How does a small helical protein grip a surface that is partly greasy and partly charged? The site on AcpK, a polyketide biosynthesis acyl-carrier protein from Actinomycetes, sets hydrophobic side chains beside acidic ones, so a binder must cover the first without stranding the second away from water. All structures here are modeled, and every effect on binding is a prediction drawn from them.

Target sequence: MTAPRPPRGGRAEVERAILAAVAEIVPGVARADITADKHLRDLGADSVDRVEIILSVLDRLGVREPLASFSDLPNIGALTEFLYERMGK

Starting binder, 83 residues: SIYELLSPIVSRLKVLKPVVKRTGGKGEASDAIDSFLDYVMTHDIKTVDTLIEKGEDLVKVFRENGLDDVADQLLAVLERAQQ

The predicted pose of the binder on its target:
């Protein structure tokens, strides 16, 4: 069942998904350090972590995009906007 | 979907990578893990067969480097993905 009646949380939903995935996957990262200007590697995410984070966020948000679409995004802010633009598609 | 299959592979590689780094010695097996992840991040993988083929290439590198336990663990994940 979809939930088409309630509004999606928009950017806040995307931001929460990213925060949750990073916090779960990257050991020891402070939530305060997870900011829009950071690239995932800046938070200590290695190659496996970064793939795992993207897969987790795609699953949480129901977004279908090739992983290759994410490889050139410069920071979490860009990631948020990219995902927000594709939610519900 | 391809992502349903990829997720358990990646999760297993997260567990295996520290083991490979401690026991792989020369870095070829650790480099192969990174190459697999780079391939996934730079190519639009459209079929299960392609994903399995790339995973099996990685299993082969593990076996060639004497990491049979690691290879067995990854192979088990790949076999489950084909069910």
């Amino acid at each position: 069942m979809t939930a088409p009646r309630p509004p999606r949380g928009g950017r806040a939903e995307v931001e929460r998904a990213i925060l949750a995935a990073v916090a779960e996957i990257v050991p020891g990262v402070a939530r305060a350090d997870i900011t829009a200007d950071k690239h995932l590697r800046d938070l200590g995410a290695d190659s496996v972590d970064r793939v795992e984070i993207i897969l987790s966020v795609l699953d949480r948000l129901g977004v279908r995009e090739p992983l290759a679409s994410f490889s050139d995004l410069p920071n979490i802010g860009a990631l948020t906007e990219f995902l927000y633009e594709r939610m519900g598609k | 979907s391809i992502y349903e299959l990829l997720s358990p592979i990646v999760s297993r590689l997260k567990v295996l990578k520290p083991v490979v780094k401690r026991t792989g010695g020369k870095g070829e097996a650790s480099d192969a893990i990174d190459s697999f992840l780079d391939y996934v991040m730079t190519h639009d993988i459209k079929t299960v067969d392609t994903l399995i083929e790339k995973g099996e290439d990685l299993v082969k590198v593990f076996r060639e480097n004497g990491l049979d336990d690691v290879a067995d663990q990854l192979l088990a994940v790949l076999e489950r993905a084909q069910q």

The binder's first helix runs from the target's Leu55 toward Asp46 and Asp49, while its second lies over Val51, Leu67 and Phe70. Each trial mutates the parent, the best binder so far.

## Trial 1

Is predicted binding stronger or weaker with Tyr3→Asp + Lys17→Arg + Val20→Lys? Weaker. In the parent's first helix, Tyr3 rests on the target's Leu55 and Lys17 pairs with its Asp46, while Val20 has no steady partner. The variant cannot be placed reliably, so the cause stays open.

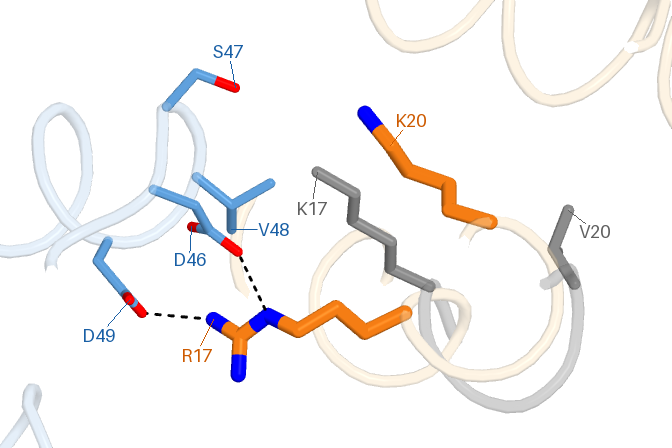
Lys17→Arg and Val20→Lys near the target's Asp46 and Asp49, with old side chains gray, new ones orange and target residues blue. The close-ups each come from a single predicted structure, whose polar contacts are dashed; the text counts only contacts that most of the models share.

## Trial 2

Which way does modeled binding move with Lys17→Gln + Asp34→Asn + Asp44→Glu? Downward, with no dependable pose. Glutamine cannot keep Lys17's salt bridge to the target's Asp46, a plausible cost. But the other mutations alter a hydrogen-bond partner of the target's Ser47 and a loop residue against its Pro66.

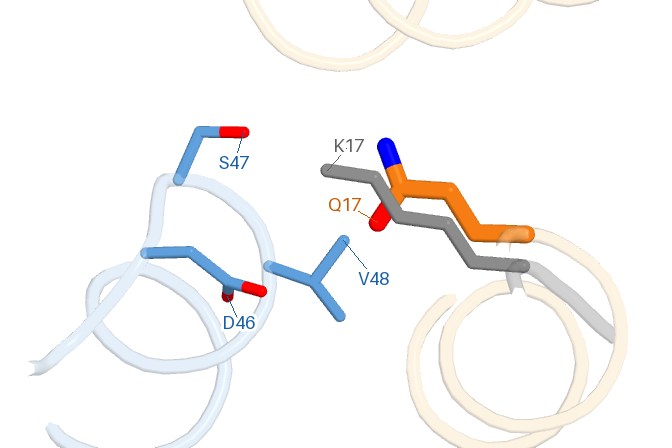
Lys17→Gln beside the target's Asp46, Ser47 and Val48.

## Trial 3

True or false: Asp34→Ser + Met41→Gln barely changes predicted binding? False; it deteriorates sharply, and the pose is uncertain. Met41, in the second helix, covers the target's Val51, Leu67 and Phe70, where a polar amide probably fits poorly. Shortening Asp34 may also cost its bond to the target's Ser47.

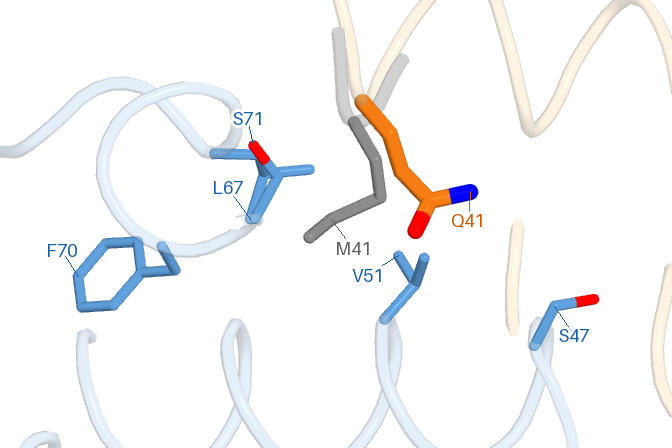
Met41→Gln by the target's Val51, Leu67 and Phe70.

## Trial 4

Would you expect Tyr3→His + Leu6→Arg to loosen the hold? In the model it does, greatly. Both original residues lie against the target's Leu55, and Tyr3 also hydrogen-bonds to its Leu67 backbone. The replacements may suit this arrangement less well, but no trustworthy pose shows how.

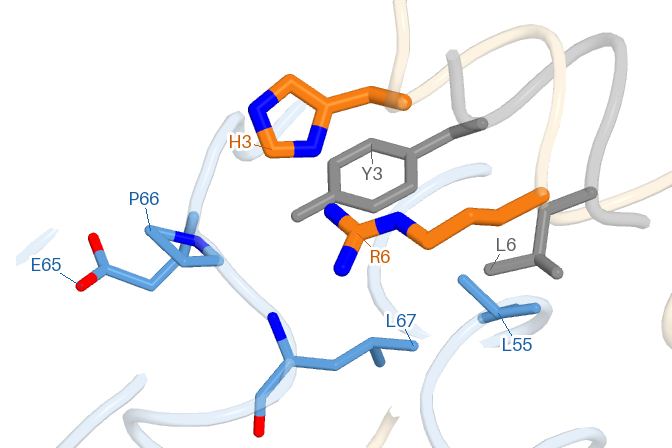
Tyr3→His and Leu6→Arg near the target's Leu55 and Leu67.

## Trial 5

Does Tyr3→Asp + Val20→Lys + Lys21→Glu make computed binding stronger or weaker? Stronger, and this becomes the parent. Asp3 gives up the tyrosine's contacts and Glu21 has no steady partner, but Lys20 reaches the target's Asp46, and the binder's Lys17 adds a salt bridge to Asp49.

Better charge matching may outweigh the packing lost by the binder's Val10 and Lys14. Two of these mutations also appear in trial 1, so their company matters.

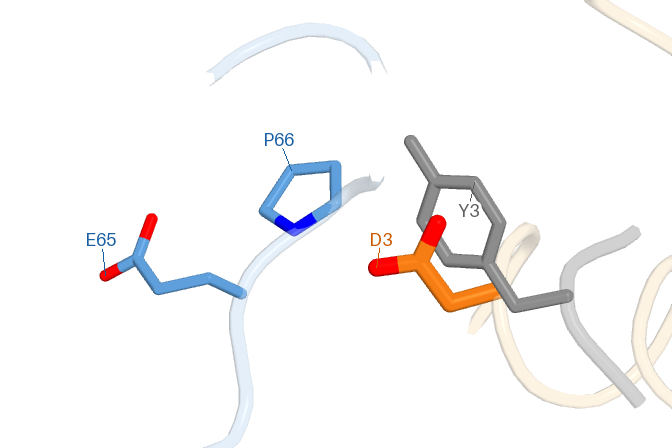
Tyr3→Asp near the target's Glu65 and Pro66, with the earlier binder overlaid.

## Trial 6

Where does Leu6→His send predicted binding? Steeply upward, and it is carried forward. In this parent, Leu6 has no steady contact. Histidine settles against the target's Pro66 and Leu67 and hydrogen-bonds to the Leu67 backbone. A ring that can both pack and bond seems well suited to this junction of loop and helix.

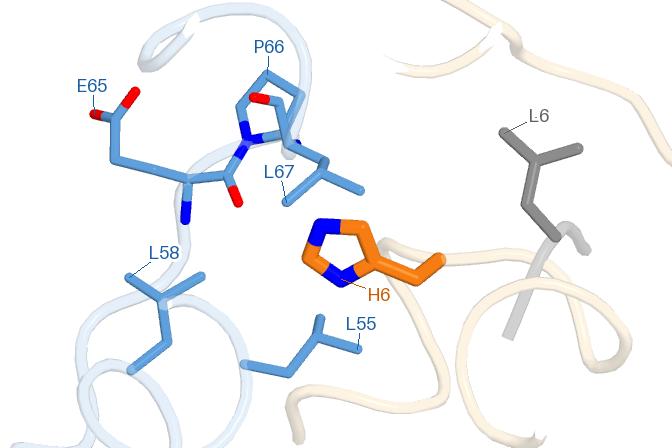
Leu6→His by the target's Leu55, Pro66 and Leu67, with the earlier binder overlaid.

## Trial 7

Is it true that Lys17→Arg + Ala32→Leu has little effect on modeled binding? No; it suffers badly, and no clear pose emerges. Lys17 bridges the target's Asp46 and Asp49, which arginine's broader tip may not reproduce. Ala32, in the second helix, has no steady contact, so any effect of leucine may be indirect.

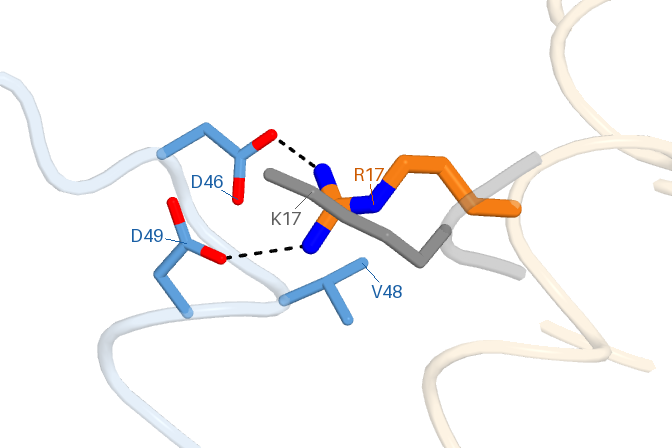
Lys17→Arg near the target's Asp46, Val48 and Asp49.

## Trial 8

Should Val10→Ala + Leu16→Lys + Leu37→Tyr loosen the predicted grip? Yes, considerably. In the parent, Val10 touches the target's Leu55, Leu16 grazes Val48, and Leu37 fits against Ser47, Val48 and Val51. Alanine could leave a gap and tyrosine could crowd the surface, though the unreliable pose confirms neither.

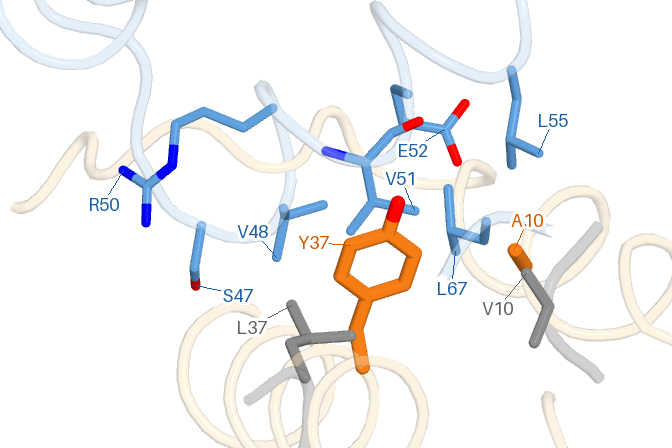
Leu37→Tyr and Val10→Ala by the target's Val48, Val51 and Leu55, overlaid on the parent's pose.

## Trial 9

Stronger or weaker: what is predicted for Lys20→Asp + Met41→Val? Much weaker, without a settled pose. Aspartate puts negative charge where lysine meets the target's Asp46. Short, branched valine probably cannot span Val51, Leu67 and Phe70 as methionine does. Either could be responsible.

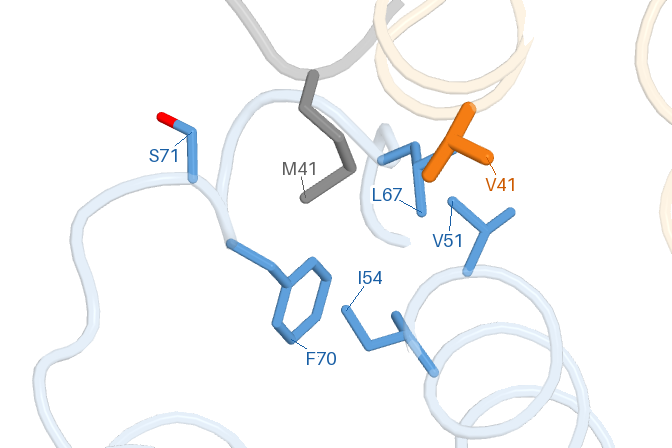
Met41→Val by the target's Val51, Leu67 and Phe70, overlaid on the parent's pose.

## Trial 10

In which direction does Lys17→Arg alone move computed binding? Far downward. Lysine's salt bridges to the target's Asp46 and Asp49 disappear, and arginine only brushes Ile25, Val48, Asp49 and Glu52. In this parent, keeping the positive charge is apparently not enough; it must also be well placed.

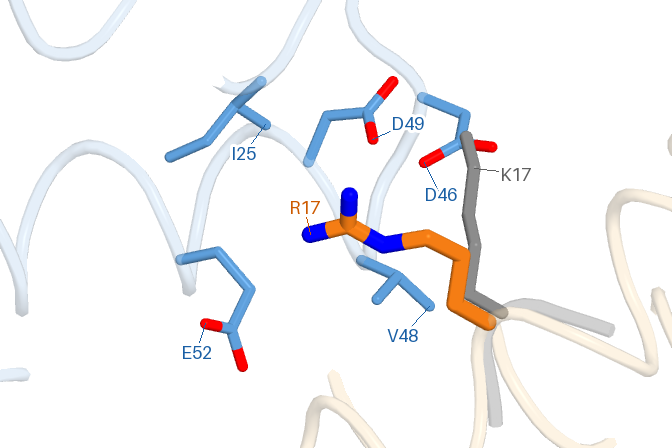
Lys17→Arg among the target's Asp46, Asp49 and Glu52.

## Trial 11

True or false: His6→Asn + Asp34→Val leaves predicted binding much the same? False; it falls heavily. Asn6 still bonds to the target's backbone, at Glu65 and Leu67, but trades packing on Pro66 and Leu67 for Leu55. Val34 cannot hydrogen-bond to Ser47, and the binder's Lys17 loses its bridge to Asp46. Backbone bonding at position 6 does not by itself preserve the modeled hold.

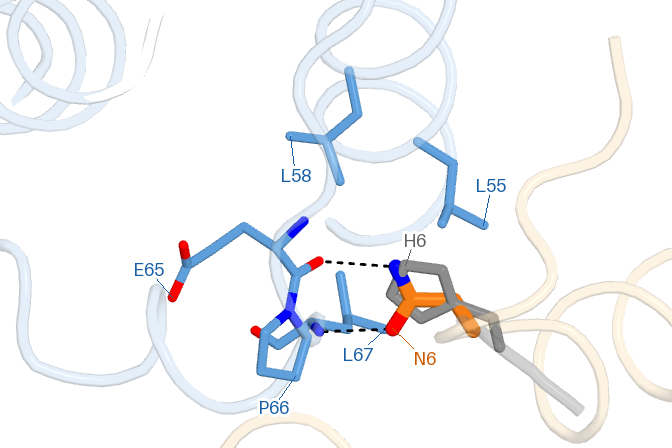
His6→Asn beside the target's Leu55, Glu65 and Leu67.

## Trial 12

Would Ser1→Pro + Lys14→Asn slacken the modeled hold? Yes, by a lot. Ser1's backbone hydrogen-bonds to the target's Arg64, and Lys14 lies against its Glu52. Neither replacement keeps a steady contact, perhaps because proline alters the chain's tip and asparagine is short and uncharged.

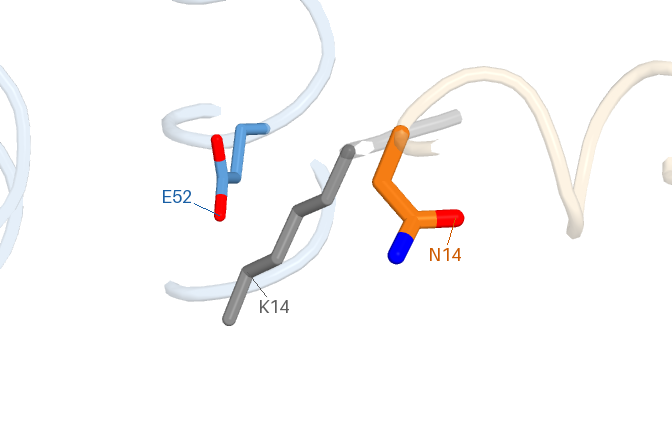
Lys14→Asn near the target's Glu52.

## Trial 13

Is binding expected to be stronger or weaker with Arg12→Met + Lys17→Arg? Stronger, and both mutations join the parent. Arg17 now bridges the target's Asp49 and Glu52 and packs on Val48. The binder's Asp3 pairs with the target's Arg64, and Ile2 gains packing there, while Lys14 and Lys20 lose contacts.

Only Met12 separates this variant from trial 10, yet neither residue at position 12 steadily touches the target. Its help appears indirect, and the contacts do not explain it.

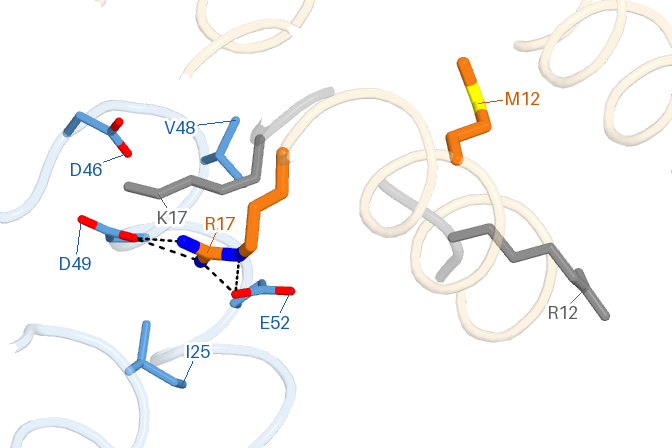
Arg12→Met and Lys17→Arg, with the target's Val48, Asp49 and Glu52.

## Trial 14

Which way does predicted binding go with Asp3→Thr + Ile33→Ser? Down. Neutral threonine loses the salt bridge to the target's Arg64, and serine loses Ile33's light touch on Ser47 and Val48. The binder shifts: His6 bonds to the target's Asp59, but Ile9 and Leu13 lose packing. Asp3 may help fix the helix in place.

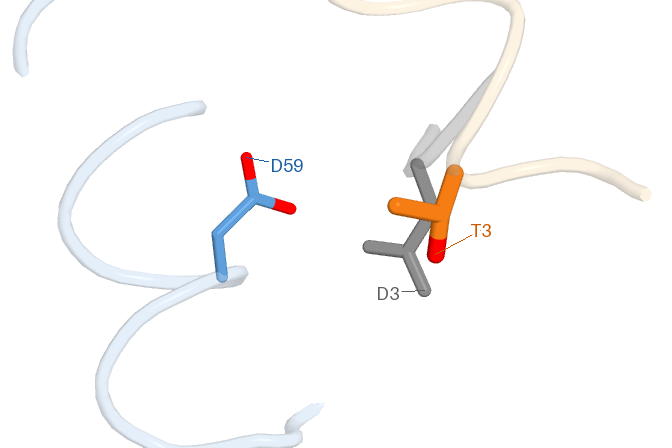
Asp3→Thr near the target's Asp59, with the earlier binder overlaid.

## Trial 15

Is it true that Ile2→Tyr + Lys20→Asn + Met41→Phe hardly affects computed binding? No; it worsens greatly. Tyr2 loses the target's Pro66, and Asn20 removes a positive charge near Asp46. Phe41 extends to the target's Arg50 and Ile54 but lacks Met41's backbone hydrogen bond to Ser71. Wider contact need not mean better fit, though no mutation is isolated.

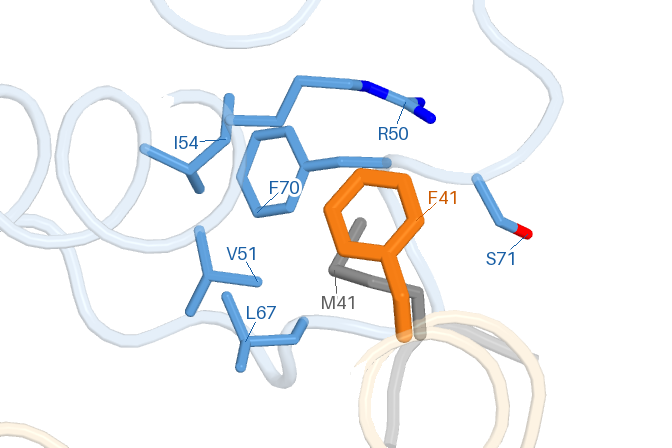
Met41→Phe against the target's Val51, Ile54, Leu67 and Phe70.

## Trial 16

Would you expect Lys20→Pro to loosen the hold? Yes, the predicted loss is large. Lys20 only skims the target's Asp46, Ser47 and Val48, and proline has no steady contact. The binder's Asp34 also loses its bond to Ser47, suggesting that proline, which lacks the backbone NH a helix needs, disturbs the binder's shape.

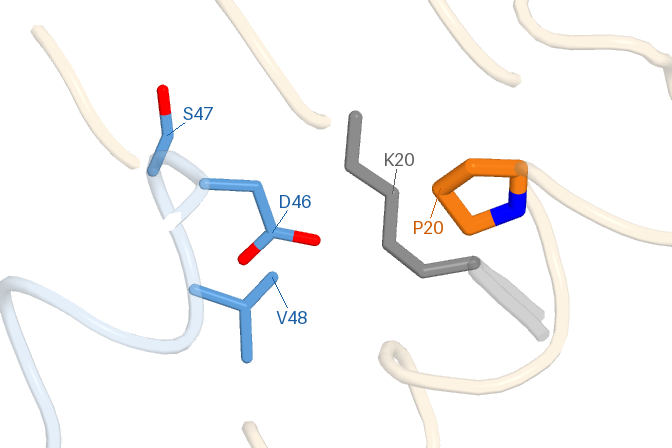
Lys20→Pro near the target's Asp46, Ser47 and Val48.

## What does this target want?

The best design comes from trial 13 and carries Tyr3→Asp + Leu6→His + Arg12→Met + Lys17→Arg + Val20→Lys + Lys21→Glu. It is predicted to bind far better than the start, with a confidently modeled interface.

Final binder: SIDELHSPIVSMLKVLRPVKERTGGKGEASDAIDSFLDYVMTHDIKTVDTLIEKGEDLVKVFRENGLDDVADQLLAVLERAQQ

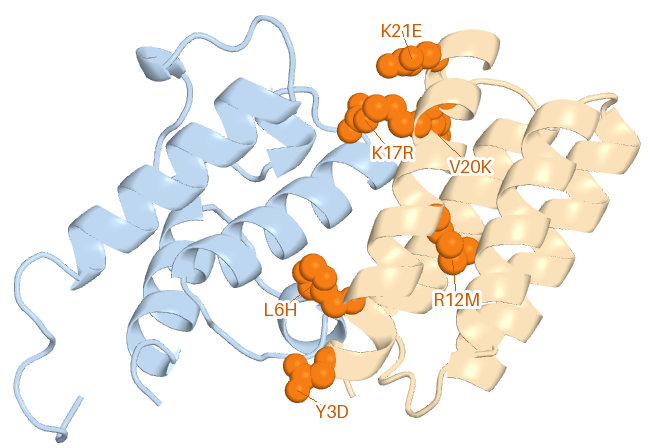
The whole final complex, target pale blue and binder pale orange, with mutated side chains as orange spheres.

The predictions favor an aliphatic center. The binder's Ile9, Leu13, Leu37 and Met41 together cover the target's Val48, Val51, Leu55, Leu67 and Phe70. Every variant replacing Leu37 or Met41 fares much worse, though always alongside other mutations.

Around that center, they favor well-placed polar groups: binder Asp3 facing the target's Arg64, Asp34 bonding to Ser47, and a long positive side chain at 17 facing Asp49 and its acidic neighbors. Ile2 lies along the target's loop from Arg64 to Pro66. Histidine at binder position 6 brings the clearest single gain, although in the final model it rests on the target's Leu55 instead of Leu67.

They argue against proline at binder position 20, against arginine at 17 without Met12, and, less surely, against removing the charge from Asp3 or Asp34.